Scientist: The target is single-stranded DNA-binding protein from Pseudomonadota: MDRASFELIGNVGKLEIKPTNSGRQVAIISLATSERWKTEDGEKHERTYWHRVAVFAPAKVALIASMVQQGTRLRLVGQIRPGSWEDERGQTRYTVEFVISGVGEVEILARGKPKADAERAADKANASGSTGSARRTPA

The starting binder is a nanobody, numbered sequentially along its chain: DVQLQESGGGLVQAGGSLRLSCAASGSDDDFFNIGWWRQAPGKEREFVARINIFDPPKLADSVKGRFTISIDSAENTLALQMNRLKPEDTAVYYCFASDSDSYWGQGTQVTVSS

Predicted complex (target, then binder):
């Protein structure tokens, strides 16, 4: 059986829930993953990568809307989908999309710890309008 | 097989308005990119507007402020509202959609008389 899948474990940067052309909803997640290493002289280094993930399954979108916010740590499993579009000059632009549908997974590993920053982040999040919709923190 | 069908084209006087619609059949999936291109006689096809699920809608500079692209949730169609039409907007307007494949409609004629 053919397969093209991804697994991402990282922390949510932005979350947006919006309508699609079929009248359903999609959750768009920006997820950060980091690599860390030391050089031979002991210096620590870190590199952060940002990934965009589209979640279409209604039950998973509902879970994200209620439980996920900026800082939430997630495990995401889904399908790698190549795609393309033509830009305004007629050139084909190729993309690789990360998509979660009915068979994928959205697993919450930690809700984040925005307590001190939550007061400031909540004010900024409301002003920006593009961060996580579920303003949930652990008790 | 995915099929795209445009509607709403026609003849209109300069300064007028038209609303184009595009309906998809043959698939229940949502597309990552949906939009409009146009082609005037003797000219190359040019971009008009696009909706992408990851980004805000994009319009060509020549139509910004006059055209609006949207998803009509009541009809589950892609729409292009064209206001303050000019003779230069005369063209065949093509709906397109893409995911891993690309699909094009047959086109609808828009003619703007001076």
């Amino acid at each position: 059986m053919d397969r093209a899948s991804f697994e991402l474990i990282g922390n949510v940067g932005k979350l947006e829930i919006k309508p699609t052309n079929s009248g359903r909803q999609v959750a768009i997640i920006s997820l950060a993953t980091s690599e860390r290493w030391k050089t031979e002289d002991g210096e620590k280094h870190e590199r952060t990568y940002w990934h965009r993930v589209a979640v279409f399954a209604p039950a998973k979108v509902a879970l994200i809307a209620s439980m996920v916010q900026q800082g939430t740590r997630l495990r995401l499993v889904g399908q790698i989908r190549p795609g393309s579009w033509e830009d305004e000059r007629g050139q084909t632009r190729y993309t690789v999309e990360f998509v979660i549908s009915g068979v994928g997974e959205v697993e919450i590993l930690a809700r984040g710890k925005p307590k001190a920053d939550a007061e400031r982040a909540a004010d900024k999040a409301n002003a920006s309008g593009s961060t996580g919709s579920a303003r949930r923190t652990p008790a | 097989d995915v099929q795209l069908q445009e509607s709403g084209g026609g003849l209109v006087q300069a300064g007028g308005s038209l609303r184009l619609s595009c309906a998809a059949s043959g698939s229940d999936d949502d597309f990552f990119n949906i939009g409009w291109w146009r082609q005037a006689p003797g000219k190359e096809r040019e971009f008009v507007a696009r909706i992408n699920i990851f980004d805000p809608p994009k319009l060509a500079d020549s139509v910004k402020g006059r055209f609006t692209i949207s998803i009509d949730s009541a009809e589950n169609t892609l729409a292009l509202q064209m206001n303050r039409l000019k003779p230069e907007d005369t063209a065949v307007y093509y709906c397109f959609a893409s995911d891993s494949d690309s699909y094009w409609g047959q086109g609808t004629q828009v003619t703007v008389s001076s």

Colleague: All structures and binding effects here are predicted rather than measured.

Scientist: Does the nanobody bind more tightly with Phe32His and Ile53Ala?

Colleague: No, less tightly, by prediction. Originally, Phe32 in CDR1 rests against target Phe56, Glu97 and Val99, and Ile53 in CDR2 also meets Phe56. The variant cannot be placed reliably, so lost hydrophobic packing is only a plausible explanation. The starting design remains the baseline.

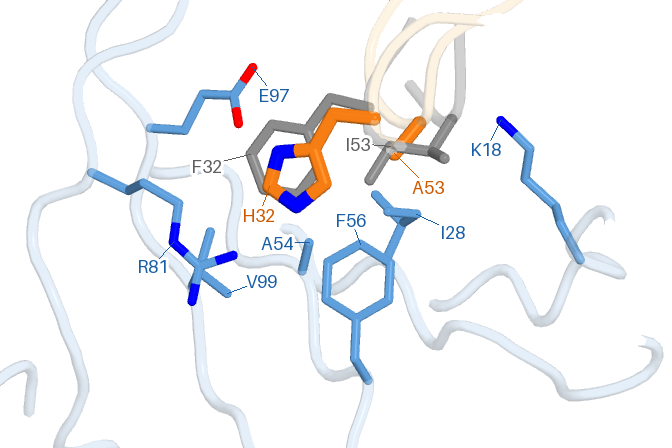
Phe32His and Ile53Ala near target Phe56 and Val99, with old side chains gray, new ones orange and target residues blue. Here and below, any dashes link polar atoms that lie close in one sampled model; a bond that most other predictions lack is treated as absent in the text.

Scientist: Does the Asp29Trp, Phe32His and Ile34Ser variant lose affinity?

Colleague: Yes, predicted affinity is lost. In the baseline, Asp29 grazes target Asn21 and Arg24, while Ile34 leans on Asn21. No dependable new arrangement emerges. Phe32His recurs, suggesting that its more polar ring is unwelcome, but neither step isolates it.

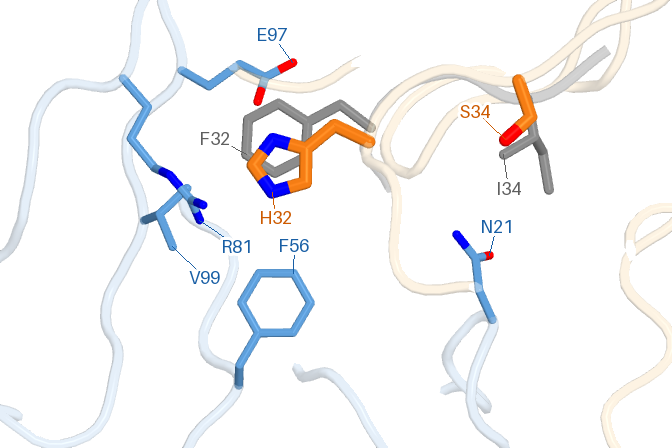
Phe32His and Ile34Ser with target Asn21, Phe56 and Val99.

Scientist: Do Asp28Ala and Asp29Glu hurt binding?

Colleague: No, modelled binding is essentially unchanged, and the baseline stays. Binder position 28 hydrogen-bonds to target Arg24 through its backbone, which alanine can also do. Glu29, like the aspartate, only brushes target Asn21 and Arg24.

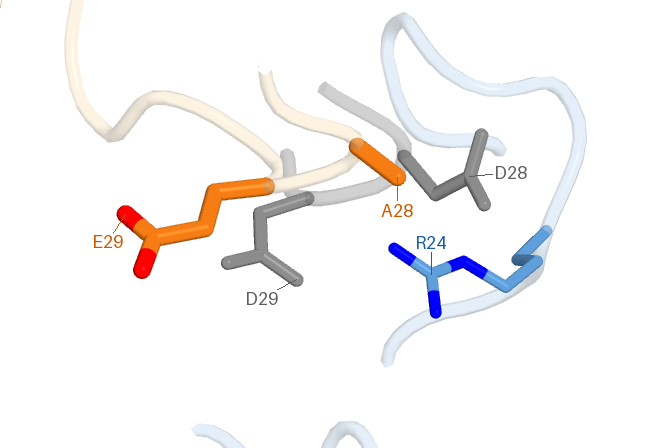
Asp28Ala and Asp29Glu beside target Arg24.

Scientist: What is the impact of Asp30Tyr, Asn52Ser and Ser102Gln?

Colleague: Computed binding strength is about the same, so none is kept. Tyr30 gives up aspartate's hydrogen bonds to target Thr20 and Ser22 and its salt bridge to Arg24, but bonds to Arg81. Ser52 adds a backbone hydrogen bond to target Lys18, and Gln102 stays peripheral. The binder shifts and its Asp29 pairs with target Arg24, perhaps compensating.

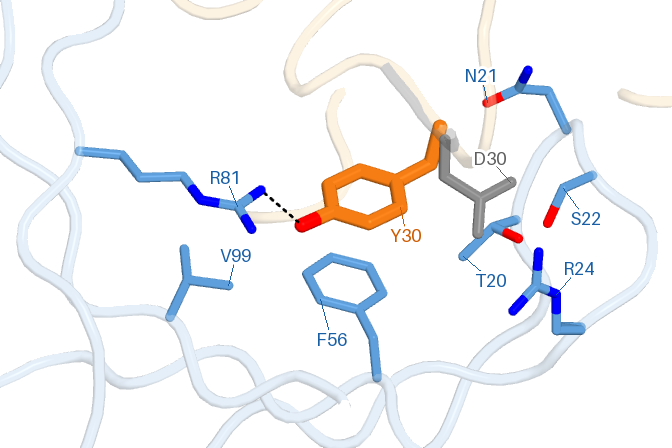
Asp30Tyr among target Thr20, Ser22, Arg24, Phe56 and Arg81.

Scientist: Do Asp29Glu, Ile34Gln and Asp99Thr give tighter binding than the baseline?

Colleague: Yes, predicted binding is tighter, and this becomes the baseline. Glu29 gains a backbone hydrogen bond to target Asn21, which Gln34 contacts as isoleucine did. Thr99 in CDR3 hardly reaches the target, but neighbouring Ser100 now bonds to the backbone of target Pro82. Since Asp29Glu appeared in a neutral step, the other mutations or the combination may be responsible.

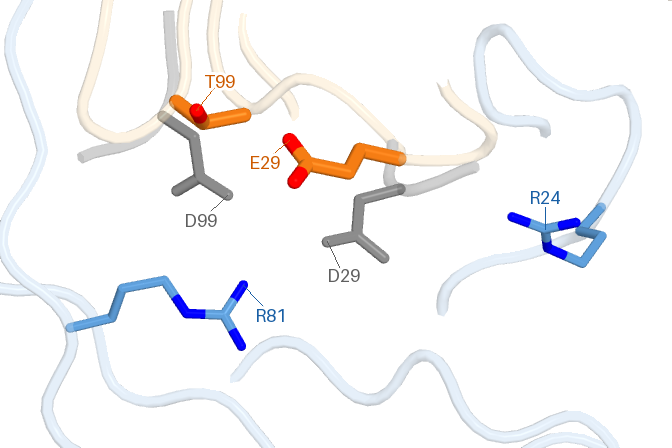
Asp99Thr and Asp29Glu with target Arg24 and Arg81.

Scientist: Is affinity lost with Asn33Arg, Phe54Asn and Ser102Ala?

Colleague: Yes, computed affinity falls. Arg33 gains a salt bridge to target Glu97 but drops a hydrogen bond to the Ser84 backbone, as does binder Ser98. Asn54 still meets target Ile28 and Arg52 but leaves Ala54, and Ala102 makes no lasting contact. The new charge pair probably cannot repay the lost bonds and aromatic surface.

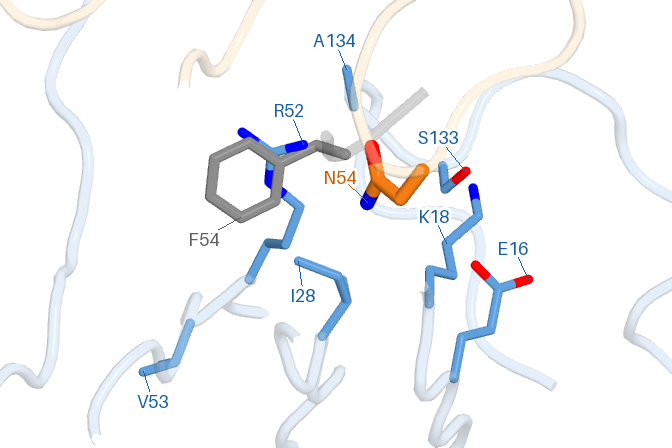
Phe54Asn near target Lys18, Ile28 and Arg52.

Scientist: Do Phe31Pro, Phe32Tyr and Phe54Lys hurt binding?

Colleague: Yes, they hurt predicted binding badly, leaving no trustworthy complex. Phe31 normally holds target Asn21 through packing and a backbone hydrogen bond, which proline might distort. Lys54 would bring positive charge beside target Arg52. The share due to Tyr32 cannot be separated.

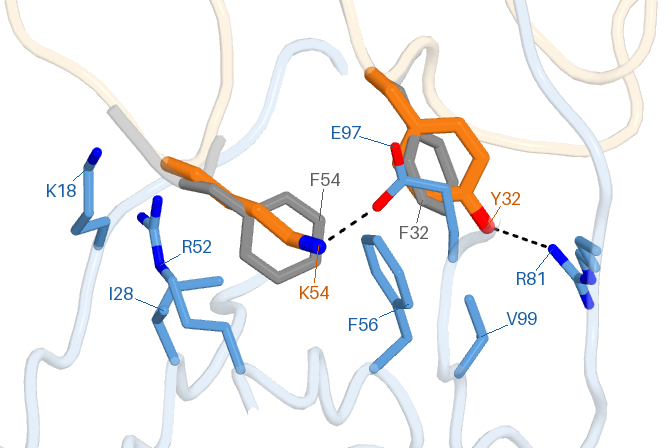
Phe54Lys and Phe32Tyr with target Ile28, Arg52, Phe56 and Glu97.

Scientist: How do Asp30Trp, Phe54Ile and Ser98Asn affect binding strength?

Colleague: Modelled strength decreases sharply, and the new contacts are uncertain. Tryptophan cannot reproduce Asp30's salt bridge to target Arg24, isoleucine lacks the flat ring Phe54 offers target Arg52, and asparagine may fit poorly where Ser98 bonds to target Ser84. Any could contribute.

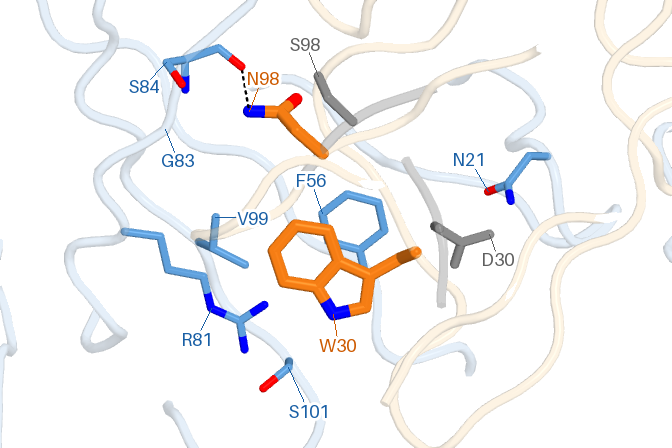
Asp30Trp and Ser98Asn with target Asn21, Phe56 and Ser84.

Scientist: Does the Asn52Ser and Ser102Asp variant bind more tightly?

Colleague: No, it is expected to bind less tightly. Ser52 gains a backbone hydrogen bond to target Lys18, and Asp102 still only skims Ser84. However, binder Asn76 and Ser98 lose their bonds to the target backbone at Gly23 and Ser84, which may outweigh the gain.

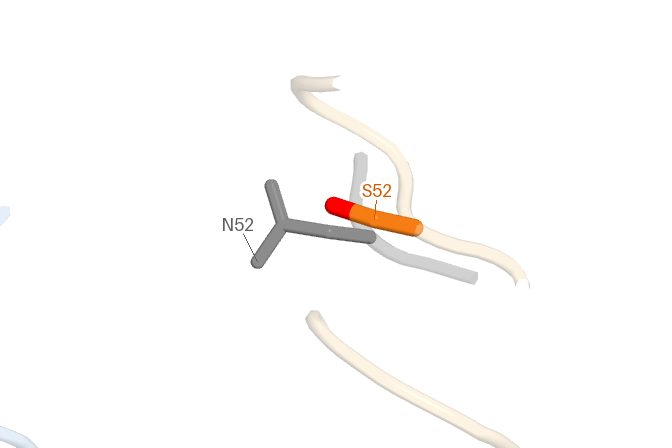
Asn52Ser, with no target residue close enough to draw.

Scientist: Do Ser100Ala and Ser102Ile cost affinity?

Colleague: No, predicted affinity rises, and both join the baseline. Ala100 trades serine's hydrogen bond to target Pro82 for packing there, plus a backbone bond to Ser84. Ile102 lies against target Ser84 and Trp85, where serine scarcely reached. Binder Thr99 also pairs backbones with Ser84, so these nonpolar side chains seem to settle CDR3 along the target strand.

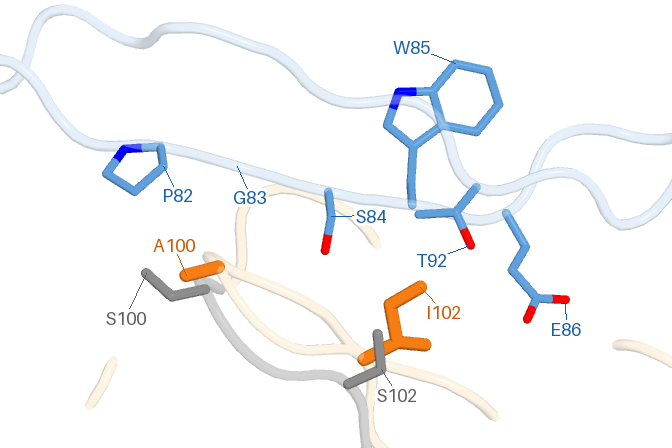
Ser100Ala and Ser102Ile along target Pro82, Ser84 and Trp85.

Scientist: Is binding hurt by Glu29Asp, Thr99Asn and Ile102Arg?

Colleague: Yes, modelled binding suffers. Arg102 gains a salt bridge to target Glu86 and a hydrogen bond to Thr92, but leaves Trp85. Asp29 loses the bond to target Asn21. Although Asn99 keeps its backbone pairing, Ala100 loses its hold on target Pro82 and Ser84. Again, a new salt bridge apparently fails to cover the losses.

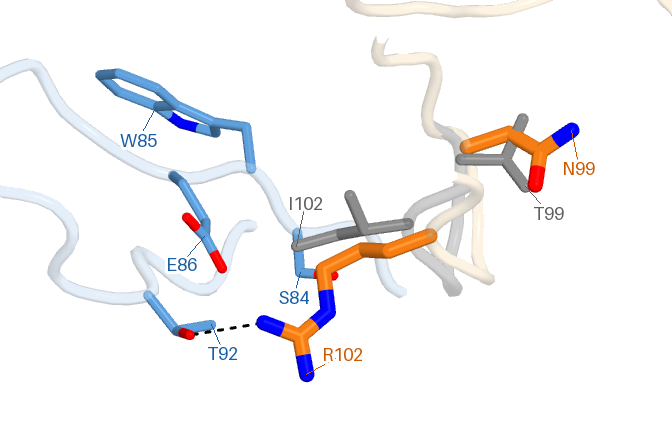
Ile102Arg and Thr99Asn near target Ser84, Trp85, Glu86 and Thr92.

Scientist: What do Phe32Trp, Ile53Tyr and Ser98His do to binding strength?

Colleague: Computed strength decreases greatly. Each enlarges a residue already in contact: Phe32 with target Phe56, Ile53 with target Ile28, and Ser98 with target Ser84. Crowding is a reasonable guess, though there is no reliable structure to show it.

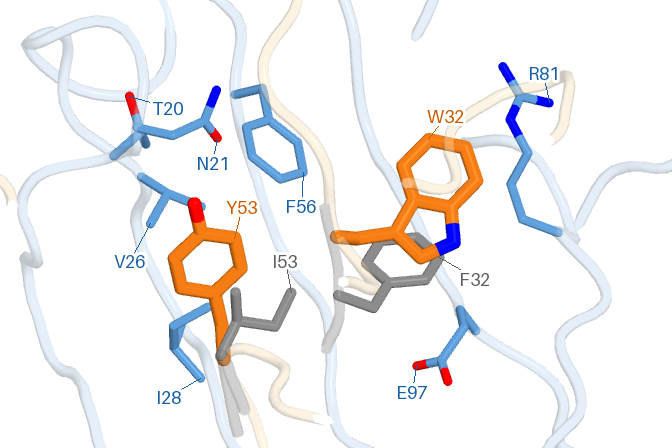
Ile53Tyr and Phe32Trp with target Val26, Ile28 and Phe56.

Scientist: Is binding tighter with Phe32Tyr and Asn52Ser?

Colleague: Yes, tighter in the prediction, making this the baseline. Tyr32 keeps target Phe56 and Glu97 and exchanges Val99 for Gly83, while position 52 still just grazes target Lys18. Binder Ile53 adds packing with target Val26 and Phe56, though binder Asp55 loses its salt bridge to Arg52. Tyrosine may suit this partly polar patch, but both mutations also appeared in weaker variants, so neither earns sole credit.

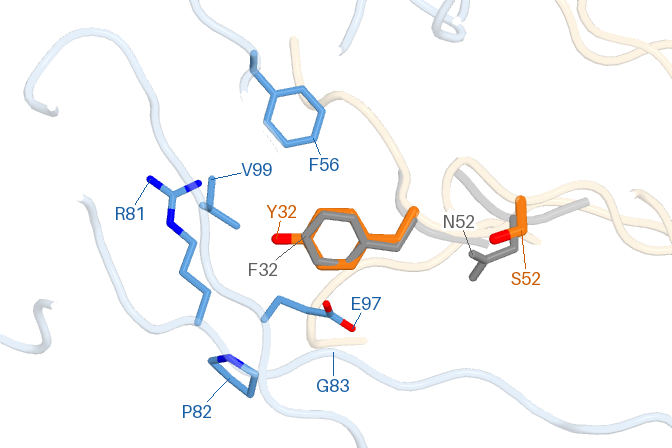
Phe32Tyr and Asn52Ser with target Phe56, Gly83 and Glu97.

Scientist: Does the Phe31Tyr, Phe54Gln and Ile102Thr variant lose affinity?

Colleague: Yes, much predicted affinity is lost, and its placement is unresolved. All three add polarity where the baseline packs: Phe31 at target Asn21, Phe54 at target Ile28, Arg52 and Glu97, and Ile102 at target Ser84 and Trp85. Weakened nonpolar contact is a likely cause.

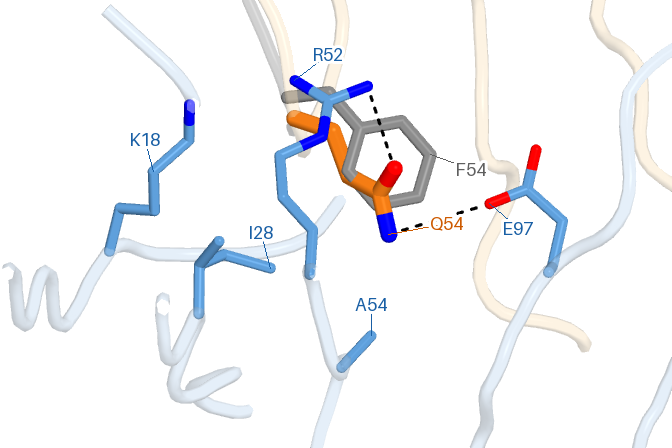
Phe54Gln near target Ile28, Arg52 and Glu97.

Scientist: Do Gln34Thr and Ala100Ser hurt binding?

Colleague: Yes, they hurt computed binding. Thr34 loses only a faint touch on target Asn21, and Ser100 keeps alanine's interactions with target Pro82 and Ser84. The contacts do not explain this decline.

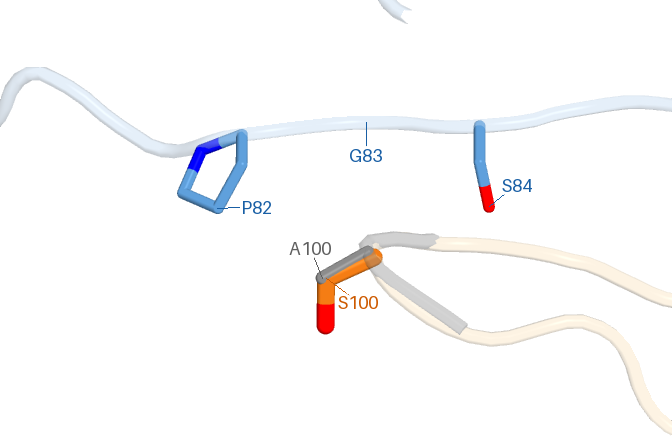
Ala100Ser beside target Pro82, Gly83 and Ser84.

Scientist: What is the impact of Tyr32Gly and Arg50Ile?

Colleague: Predicted binding strength decreases steeply. Gly32 abandons target Phe56, Gly83 and Glu97, whereas Ile50 still meets target Trp85 as arginine did. Binder Asp55 regains its salt bridge to target Arg52, without rescuing the design. The missing ring is the likelier cause, though this step does not isolate it.

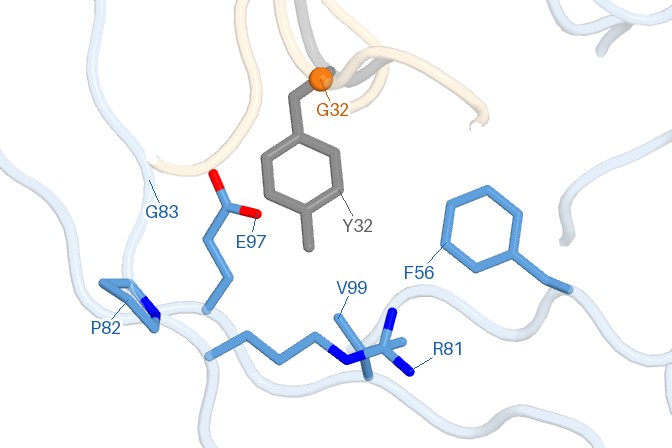
Tyr32Gly with target Phe56, Gly83 and Glu97.

Scientist: Do Phe31Thr, Tyr32Met and Thr99Gln tighten binding?

Colleague: No, modelled binding is far looser. Thr31 lets go of target Asn21, and nearby Glu29 and Asp30 lose hydrogen bonds to target Asn21 and Thr20. Met32 retains target Phe56 and Glu97 but not Gly83, while Gln99 preserves the backbone pairing. The aromatic pair may therefore brace CDR1 as a whole.

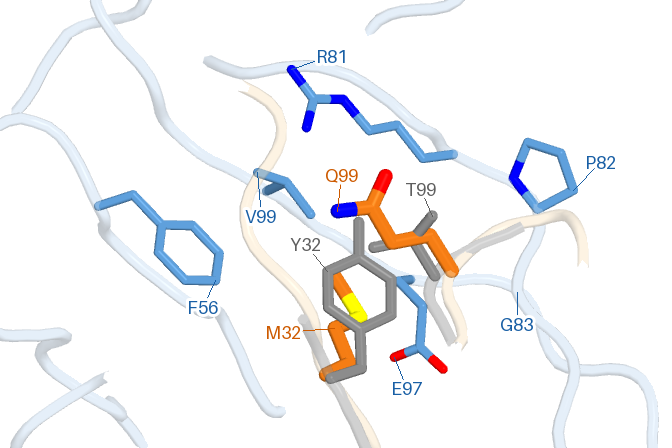
Tyr32Met and Thr99Gln with target Phe56, Gly83 and Glu97.

Scientist: Which design is best overall?

Colleague: The one carrying Asp29Glu, Phe32Tyr, Ile34Gln, Asn52Ser, Asp99Thr, Ser100Ala and Ser102Ile, predicted to bind far better than the start: DVQLQESGGGLVQAGGSLRLSCAASGSDEDFYNQGWWRQAPGKEREFVARISIFDPPKLADSVKGRFTISIDSAENTLALQMNRLKPEDTAVYYCFASTADIYWGQGTQVTVSS

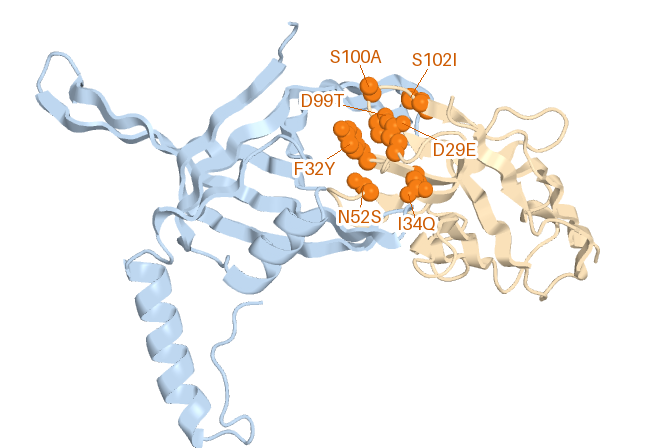
The final complex, with the target pale blue, the binder pale orange and side chains that differ from the start as orange spheres.

Scientist: What does this target want from a binder?

Colleague: In CDR1, the predictions favor aromatic residues: Phe31 against target Asn21, and Tyr32 against target Phe56, Gly83 and Glu97. Acidic Asp30 suits target Thr20, Ser22 and Arg24, although one shifted variant manages without it. In CDR2, they favor hydrophobic Ile53 and Phe54 around target Ile28. In CDR3, they favor small Ser98 and Ala100, backbone pairing from Thr99 to target Ser84, and nonpolar Ile102 against target Trp85.

They disfavor variants that strip the rings from binder positions 31, 32 or 54, enlarge 53 or 98, or put a charge at 102. Because mutations come in groups, these are tendencies, but avoid trading packing and backbone hydrogen bonds for a new salt bridge.